A proline stands out in this binding site, on a loop just ahead of a short helix, with mostly helical surface around it. The target was a DUF2513 domain-containing protein from Parasutterella, and the binder was a nanobody, numbered here sequentially along its chain.

Target: MKMDWKIIRGLLEKFEDESISDYLSTVGALPDSVQLENFDTRENLKSEAKAQEKLIFGHLLLCLDGEFVEGLQIKTGTNFDYSYGLCSPRLTLRGHELLEKLKNRTVWEKVKSGAASLGVPLTVETISAIATKVINDL

Starting nanobody: QVQLQESGGGLVQAGGSLRLSCAASGNIDSITLMGWYRQAPGKEREFVAGIEDIRTFYADSVKGRFTISRDNAKNTVYLQMNSLKPEDTAVYYCAASDDSAKKKYWGQGTQVTVSS

Predicted starting complex, target first:
């Protein structure tokens, strides 16, 4: 699984605005408007929705590993199915700090271009270092 | 009550790239899925790519070659098309889905032609 910082940002935002519980109750489902598609298209989109669900839970596990969120438990079944439990889900202080760097479009674009110029990968550490420099130059 | 304005189509040689844009305006708060469909001559309109919040969806025929993205500040969805093939030749339509109304809105279409 390849890390996607837009997914990380979106998930952290859902913890911040307290929408994560509602979001997870519908993850993996297709929008109702897809019912207007022909059978082959609907089946393709169902397969894609399952792949996206796996990607979302994979990123939630990364958010837990990084200690950016609390109040979420994820269980991987014997056949790689995910189940989850929520108990007062919230961002940690680390989660809030990361989100502030990802959330500001001007800062984030400069962080991406700065990392590319330096030839370094985007990690929590490089994002933090570059974002600090970008913010100081504002 | 949603208007979709496409741009970026054109003629390109096989192996080349194009970027399509679709700007949305009007009452867009209830729009859940935005994306692209295409229709080649004599064929049915088919799904290409879609974006819903942080999820992206791709038809098998374009996965790995096309990338959909959204700029929420501009209410604009982009389709970056790389490694284009002659079978990608079609009119590409932007679409926006309103789940509450169970209605789909369409752009006017933009021609993409990929020559051998």
């Amino acid at each position: 699984m390849k890390m996607d910082w837009k997914i990380i940002r979106g998930l952290l935002e859902k913890f911040e605005d307290e929408s994560i519980s509602d979001y997870l109750s519908t993850v993996g489902a297709l929008p109702d408007s897809v019912q207007l598609e022909n059978f082959d298209t609907r089946e393709n989109l169902k397969s894609e929705a399952k792949a996206q669900e796996k990607l979302i839970f994979g990123h939630l596990l990364l958010c837990l590993d990084g200690e950016f969120v609390e109040g979420l438990q994820i269980k991987t079944g014997t056949n790689f199915d995910y189940s989850y439990g929520l108990c007062s889900p919230r961002l940690t202080l680390r989660g809030h700090e990361l989100l502030e760097k990802l959330k500001n479009r001007t800062v984030w674009e400069k962080v991406k271009s700065g990392a590319a110029s330096l030839g370094v990968p985007l990690t929590v550490e490089t994002i933090s270092a570059i974002a600090t420099k970008v913010i100081n130059d504002l | 009550q949603v208007q979709l304005q496409e741009s970026g189509g054109g003629l390109v040689q096989a192996g080349g790239s194009l970027r399509l844009s679709c700007a949305a305006s009007g009452n867009i708060d209830s729009i859940t899925l935005m994306g692209w469909y295409r229709q080649a001559p004599g064929k049915e309109r088919e799904f290409v790519a879609g974006i819903e919040d942080i999820r992206t969806f791709y038809a098998d025929s374009v996965k790995g070659r096309f990338t959909i993205s959204r700029d929420n500040a501009k209410n604009t969805v982009y389709l970056q098309m790389n490694s284009l093939k002659p079978e990608d030749t079609a009119v590409y339509y932007c679409a926006a889905s309103d789940d509450s109304a169970k209605k789909k809105y369409w752009g006017q279409g933009t021609q993409v032609t990929v020559s051998s």

Structures and outcomes alike were computed, with each effect judged by comparing predicted complexes, and nothing was measured. In the starting model, CDR2 lay across the target's Pro31 and neighbouring helices, CDR3 met its Asp32, Ser33 and Glu37, and framework residues added further contacts. Each trial made one substitution in the parent sequence, meaning the best design up to that point.

R55T, in CDR2, was a large predicted regression from the parent sequence. Arg55 had hydrogen-bonded to the backbone of target Ala29 and packed against target Gln52. The variant could not be placed reliably, but threonine is probably too short to do both jobs.

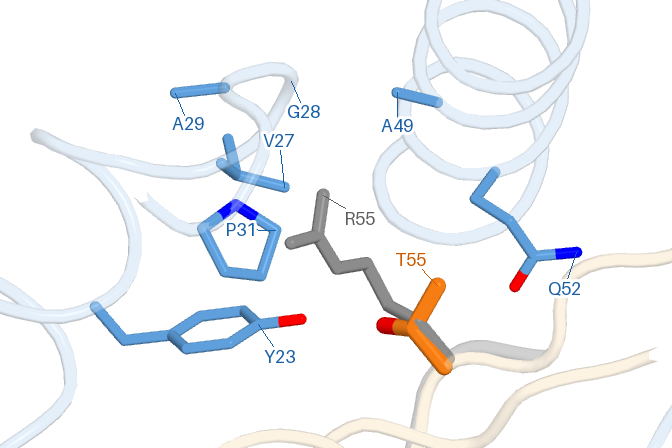
R55T overlaid on the parent's pose near target Ala29 and Gln52, with the old side chain gray, the new one orange and target residues blue. In every panel, a dashed line is a polar contact in that particular model; only those that persist from model to model count as bonds in the text.

The D53M variant was expected to bind far less tightly than the parent sequence. Asp53, in CDR2, had formed a salt bridge with target Lys14, which uncharged methionine cannot replace. That loss was a plausible cause, although the variant's pose was too uncertain to inspect.

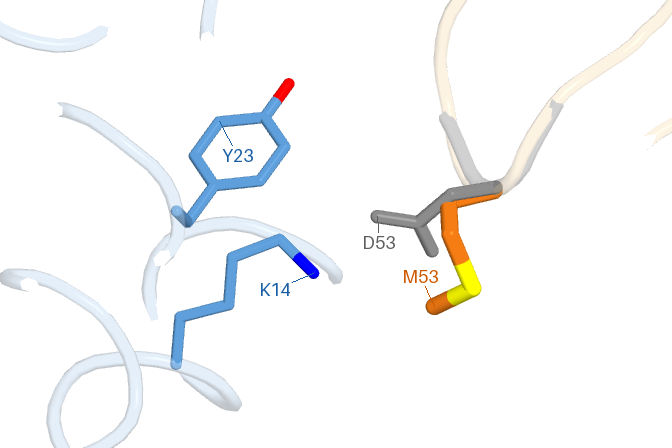
D53M overlaid on the parent's pose beside target Lys14 and Tyr23.

Predicted affinity after K104R, in CDR3, was about the same. Arginine kept the lysine's salt bridge to target Glu37, while adding packing against target Leu36 and a hydrogen bond to the backbone of target Ser33. Either positive side chain seemed to serve, and Lys104 stayed.

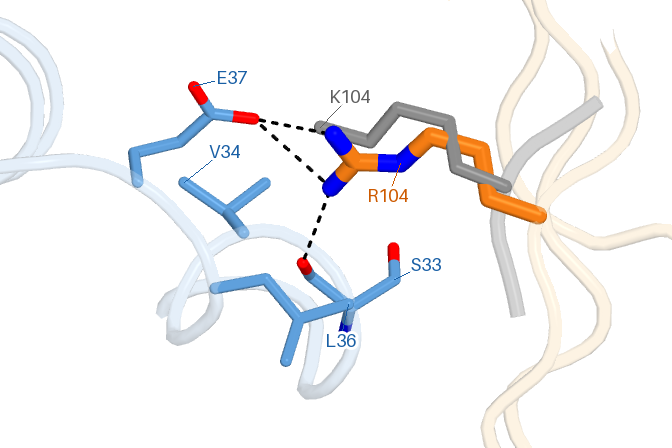
K104R with target Ser33, Leu36 and Glu37.

With I54P, the modelled binder fell far below the parent sequence. Ile54, in CDR2, had nestled against the target's Leu11, Tyr23 and Ile56. No trustworthy pose emerged, but proline offers less reach into such a hydrophobic patch and may also have distorted the loop.

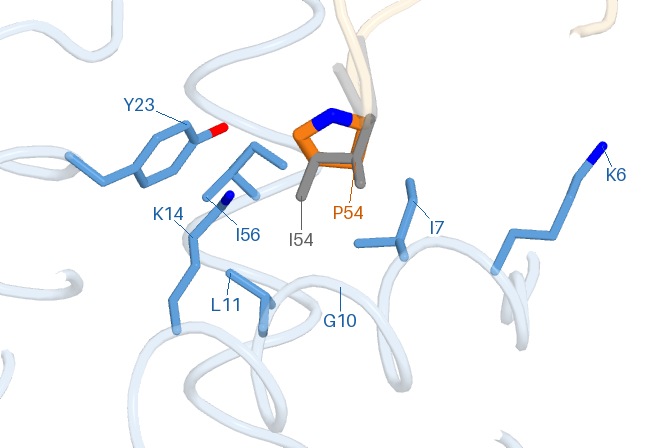
I54P overlaid on the parent's pose near target Leu11, Tyr23 and Ile56.

L33F, in CDR1, was a predicted improvement. Leucine had only grazed the target's Pro31 and Val34, whereas phenylalanine packed against both and against target Ser33. Aromatic rings sit well against proline, and the fuller fit apparently outweighed the loss of a hydrogen bond from binder Ser97 to target Ser33. This variant became the parent sequence.

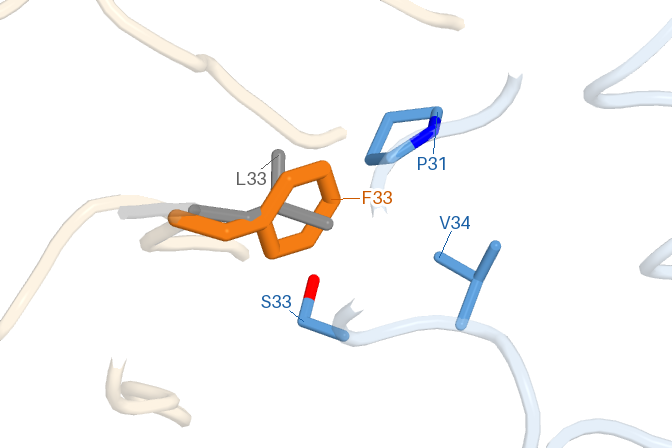
L33F with target Pro31, Ser33 and Val34.

The F57R variant was expected to bind much more weakly than this new parent. Phe57, in CDR2, had rested against the target's Pro31, Leu45, Glu48 and Ala49. Arginine left the docking uncertain, perhaps because a flexible, charged side chain suits this largely nonpolar surface poorly, even with a glutamate nearby.

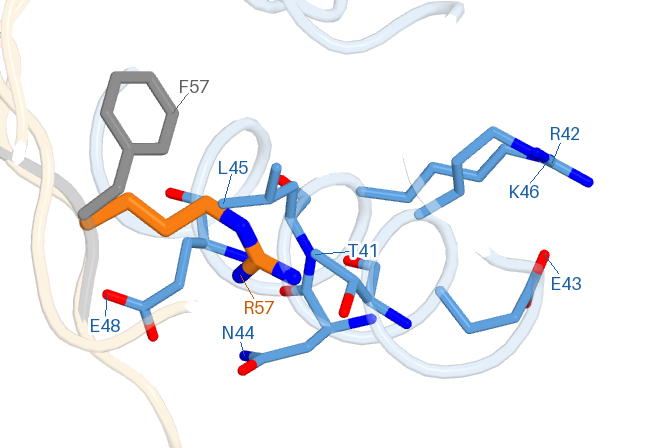
F57R overlaid on the parent's pose near target Asn44, Leu45 and Glu48.

Predicted affinity after E52D, in CDR2, dropped sharply. Glu52 had packed against target Pro31, but aspartate, one carbon shorter, made no lasting contact. Binder Ile54 picked up target Ile7 and Gly10, while binder Tyr58 lost its backbone hydrogen bond to target Glu48. With the charge preserved, length seemed to be what mattered.

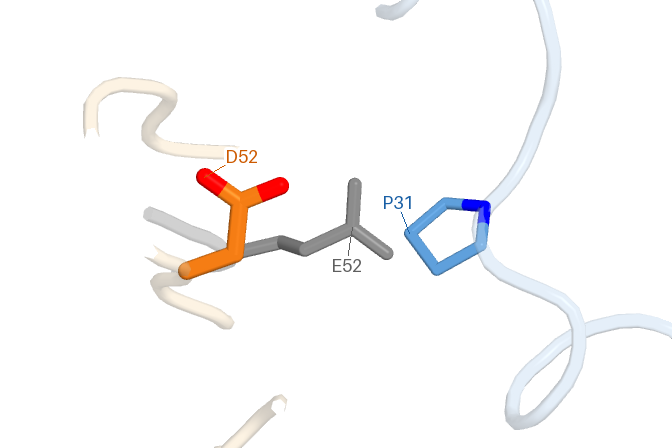
E52D beside target Pro31.

With D99Q, in CDR3, the modelled binder underperformed the parent sequence. Asp99 had only brushed target Asp32, and glutamine packed against it. Closer contact and one less negative charge near an acid might have been expected to help, so the contacts did not explain this result.

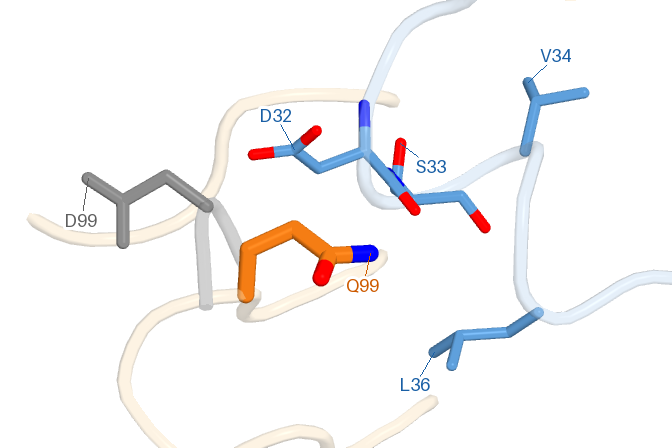
D99Q with target Asp32, Ser33 and Leu36.

D29S, in CDR1, brought no clear predicted change. Neither aspartate nor serine engaged the target steadily, which probably explained the indifference. Asp29 was retained.

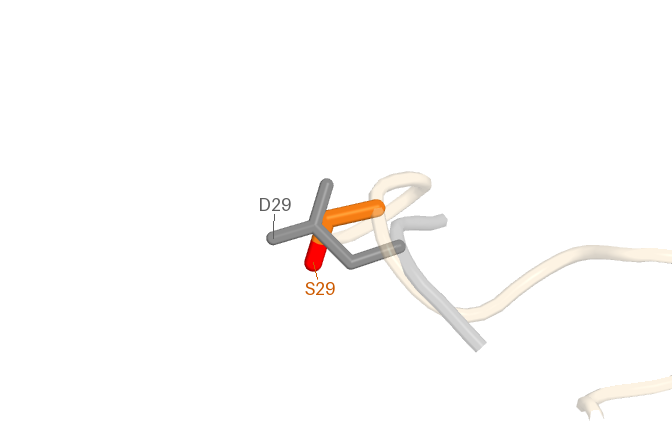
D29S, with no target residue close enough to be drawn.

The F33D variant was expected to bind far less tightly than the parent sequence. Aspartate hydrogen-bonded to target Ser33 but gave up the ring's packing on the target's Pro31, Ser33 and Val34. Taken with the earlier leucine, this suggested that the CDR1 position rewarded broad nonpolar contact over a polar bond.

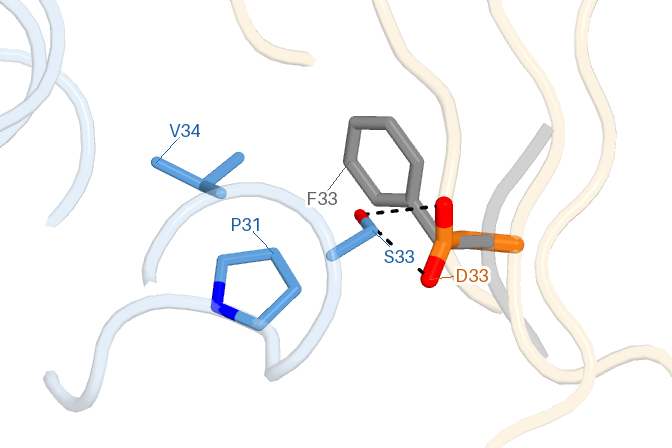
F33D with target Pro31, Ser33 and Val34.

Predicted affinity after S97F, in CDR3, improved. Serine had packed only against target Ser33, while phenylalanine extended to target Asp32 and Leu36 as well, probably helping by covering more of that helix. Elsewhere, binder Arg55 gained a hydrogen bond to the backbone of target Val27. The parent sequence now carried L33F+S97F.

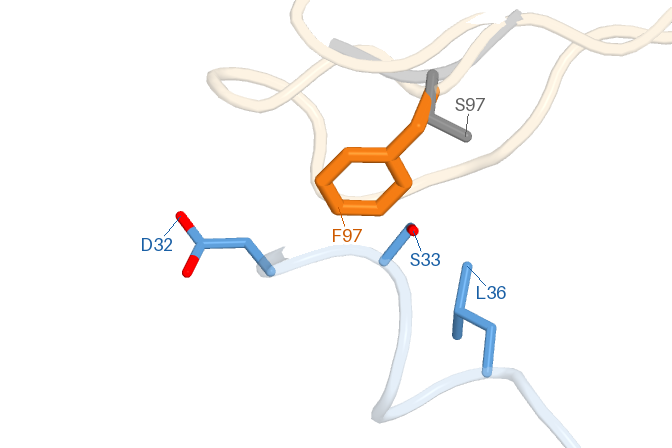
S97F with target Asp32, Ser33 and Leu36.

With Y58W, in CDR2, the modelled binder fell short of the parent sequence. The backbone of Tyr58 had hydrogen-bonded to target Asn44 and Glu48, and with tryptophan only the Asn44 bond survived. Binder Asp60 also came close to the like-charged Glu48. The bulkier ring may have nudged this stretch out of alignment.

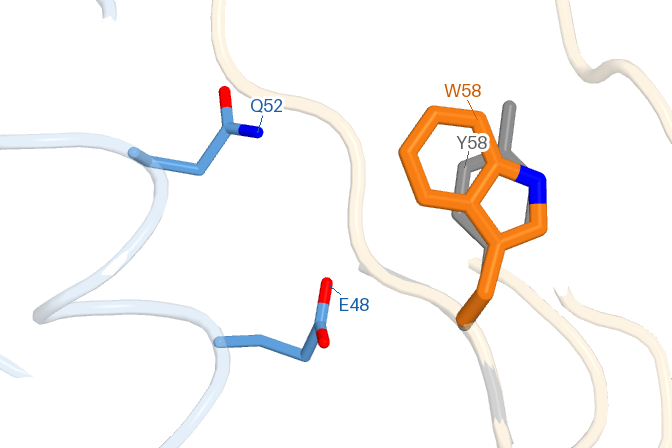
Y58W near target Glu48 and Gln52.

E52D, tried now with both phenylalanines present, was again a large predicted regression. Aspartate lost the packing on target Pro31 and only skimmed target Tyr23. Binder Asp53 and Ile54 gained packing around the target's Ile7, Gly10 and Lys14, but binder Phe57 left target Leu45, and framework Asp71 lost its salt bridge to target Arg105. The shorter side chain seemed to let CDR2 settle less favorably.

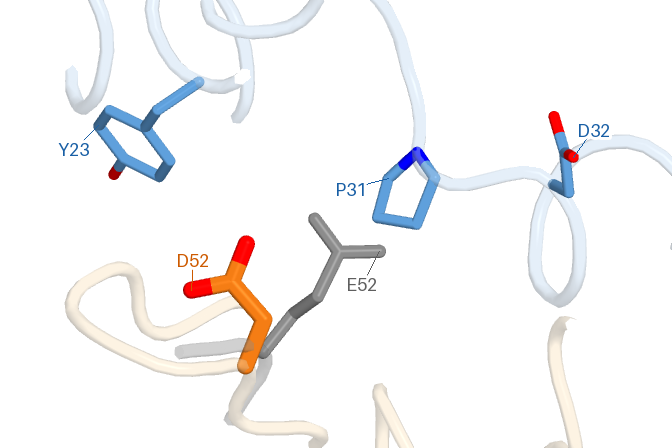
E52D with target Tyr23, Pro31 and Asp32.

The F97V variant was expected to bind less tightly than the parent sequence. Valine kept contact with target Ser33 but, like the original serine, missed target Asp32 and Leu36. A nonpolar side chain alone was apparently not enough at this CDR3 position.

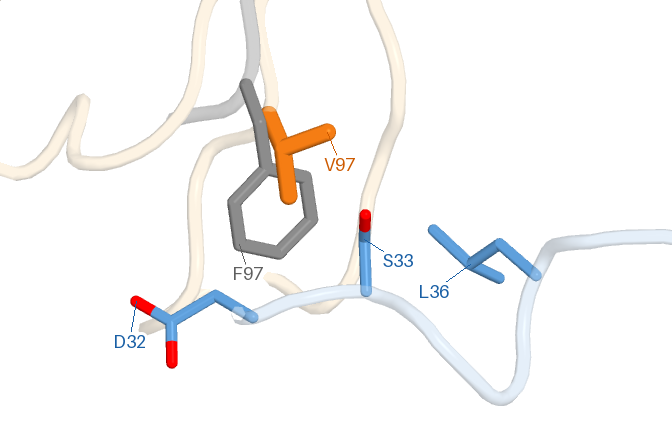
F97V with target Asp32, Ser33 and Leu36.

Predicted affinity after T56I, in CDR2, was reduced. The backbone hydrogen bond to target Gln52 persisted, so the cost may have been indirect. Binder Tyr58 lost its bond to target Asn44, binder Phe97 and Lys104 came off target Leu36, and binder Asp60 approached the like-charged target Glu48. New polar links from binder Lys102 to target Asp32, and from Lys104 to the backbone of target Ser33, evidently did not compensate.

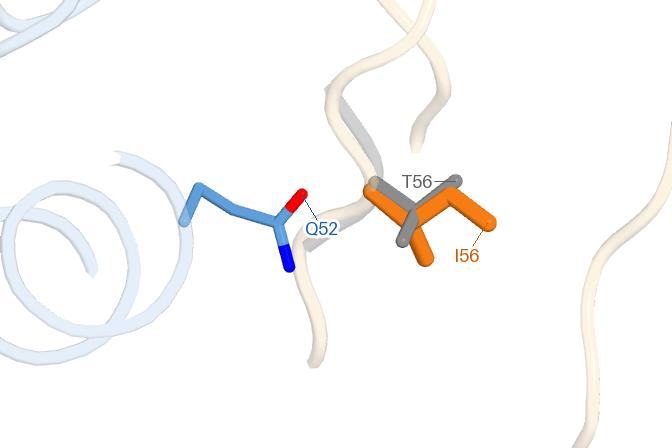
T56I beside target Gln52.

With F97M, the modelled binder trailed the parent sequence by a wide margin. Methionine packed only on target Ser33. Binder Glu52 also lost target Pro31, Arg55 lost target Val27, and Lys104 lost target Leu36. Since this long, flexible chain missed the same residues as serine and valine, the ring's broad, rigid shape seemed important.

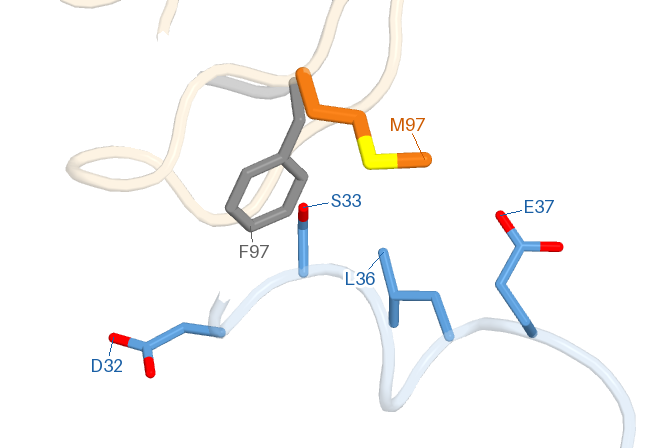
F97M with target Asp32, Ser33 and Leu36.

I54L, in CDR2, was predicted to be roughly level with the parent sequence. Leucine kept the packing on the target's Leu11, Tyr23 and Ile56 and added its Gly10 and Lys14. Binder Asp53 gained contact with target Tyr23, while binder Asp71 lost its salt bridge to target Arg105. Unlike proline, leucine appeared to fill the patch adequately, but Ile54 stayed.

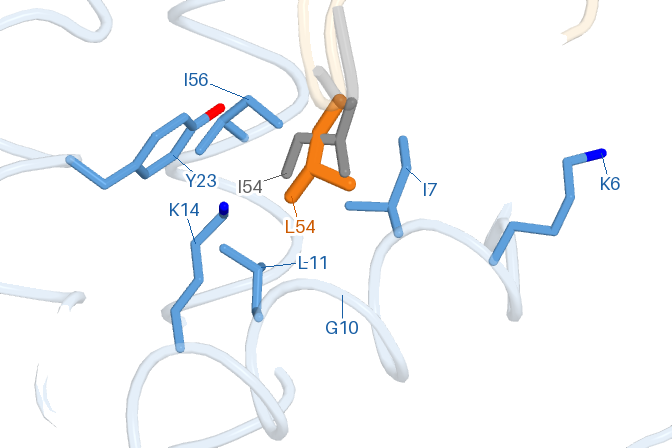
I54L with target Gly10, Leu11, Lys14, Tyr23 and Ile56.

The best design overall was L33F+S97F, predicted to bind far better than the starting nanobody, with moderate confidence in the modelled interface.

Final nanobody: QVQLQESGGGLVQAGGSLRLSCAASGNIDSITFMGWYRQAPGKEREFVAGIEDIRTFYADSVKGRFTISRDNAKNTVYLQMNSLKPEDTAVYYCAAFDDSAKKKYWGQGTQVTVSS

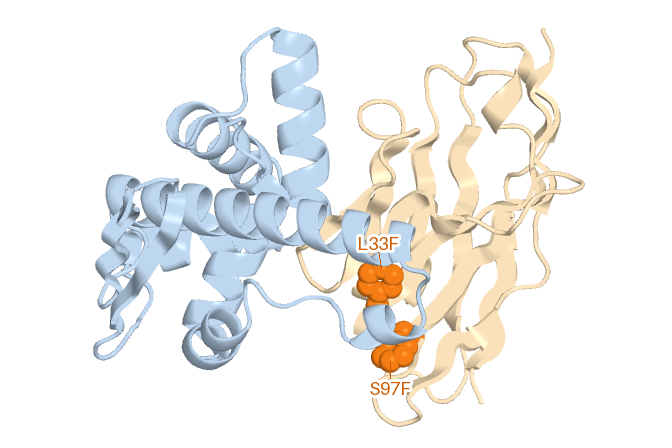
The final complex, with the target pale blue, the binder pale orange and the L33F and S97F side chains as orange spheres.

The predictions favored aromatic rings along the target's stretch from Pro31 to Leu36: binder Phe33 against Pro31, and binder Phe97 across Asp32, Ser33 and Leu36. They also favored a largely intact CDR2. That meant the longer acid, Glu52, at target Pro31, Asp53 opposite target Lys14, and isoleucine or leucine at position 54 against target Leu11, Tyr23 and Ile56. Arg55 reached the target's loop backbone, Phe57 covered its Leu45 and Ala49, and Thr56 and Tyr58 supplied backbone hydrogen bonds. At binder position 104, lysine or arginine suited target Glu37. The framework's Tyr37, Phe47, Lys63 and Asp71 also touched the target, but were never varied.

The predictions disfavored shortening binder residues 52 or 55, removing the acid at 53 or 99, placing proline at 54, putting charge at 33 or 57, enlarging 56 or 58, and exchanging the ring at 97 for an aliphatic chain. Extra contacts alone were no guarantee of a predicted gain, and the substitutions that helped added aromatic packing where the starting nanobody had fitted only loosely.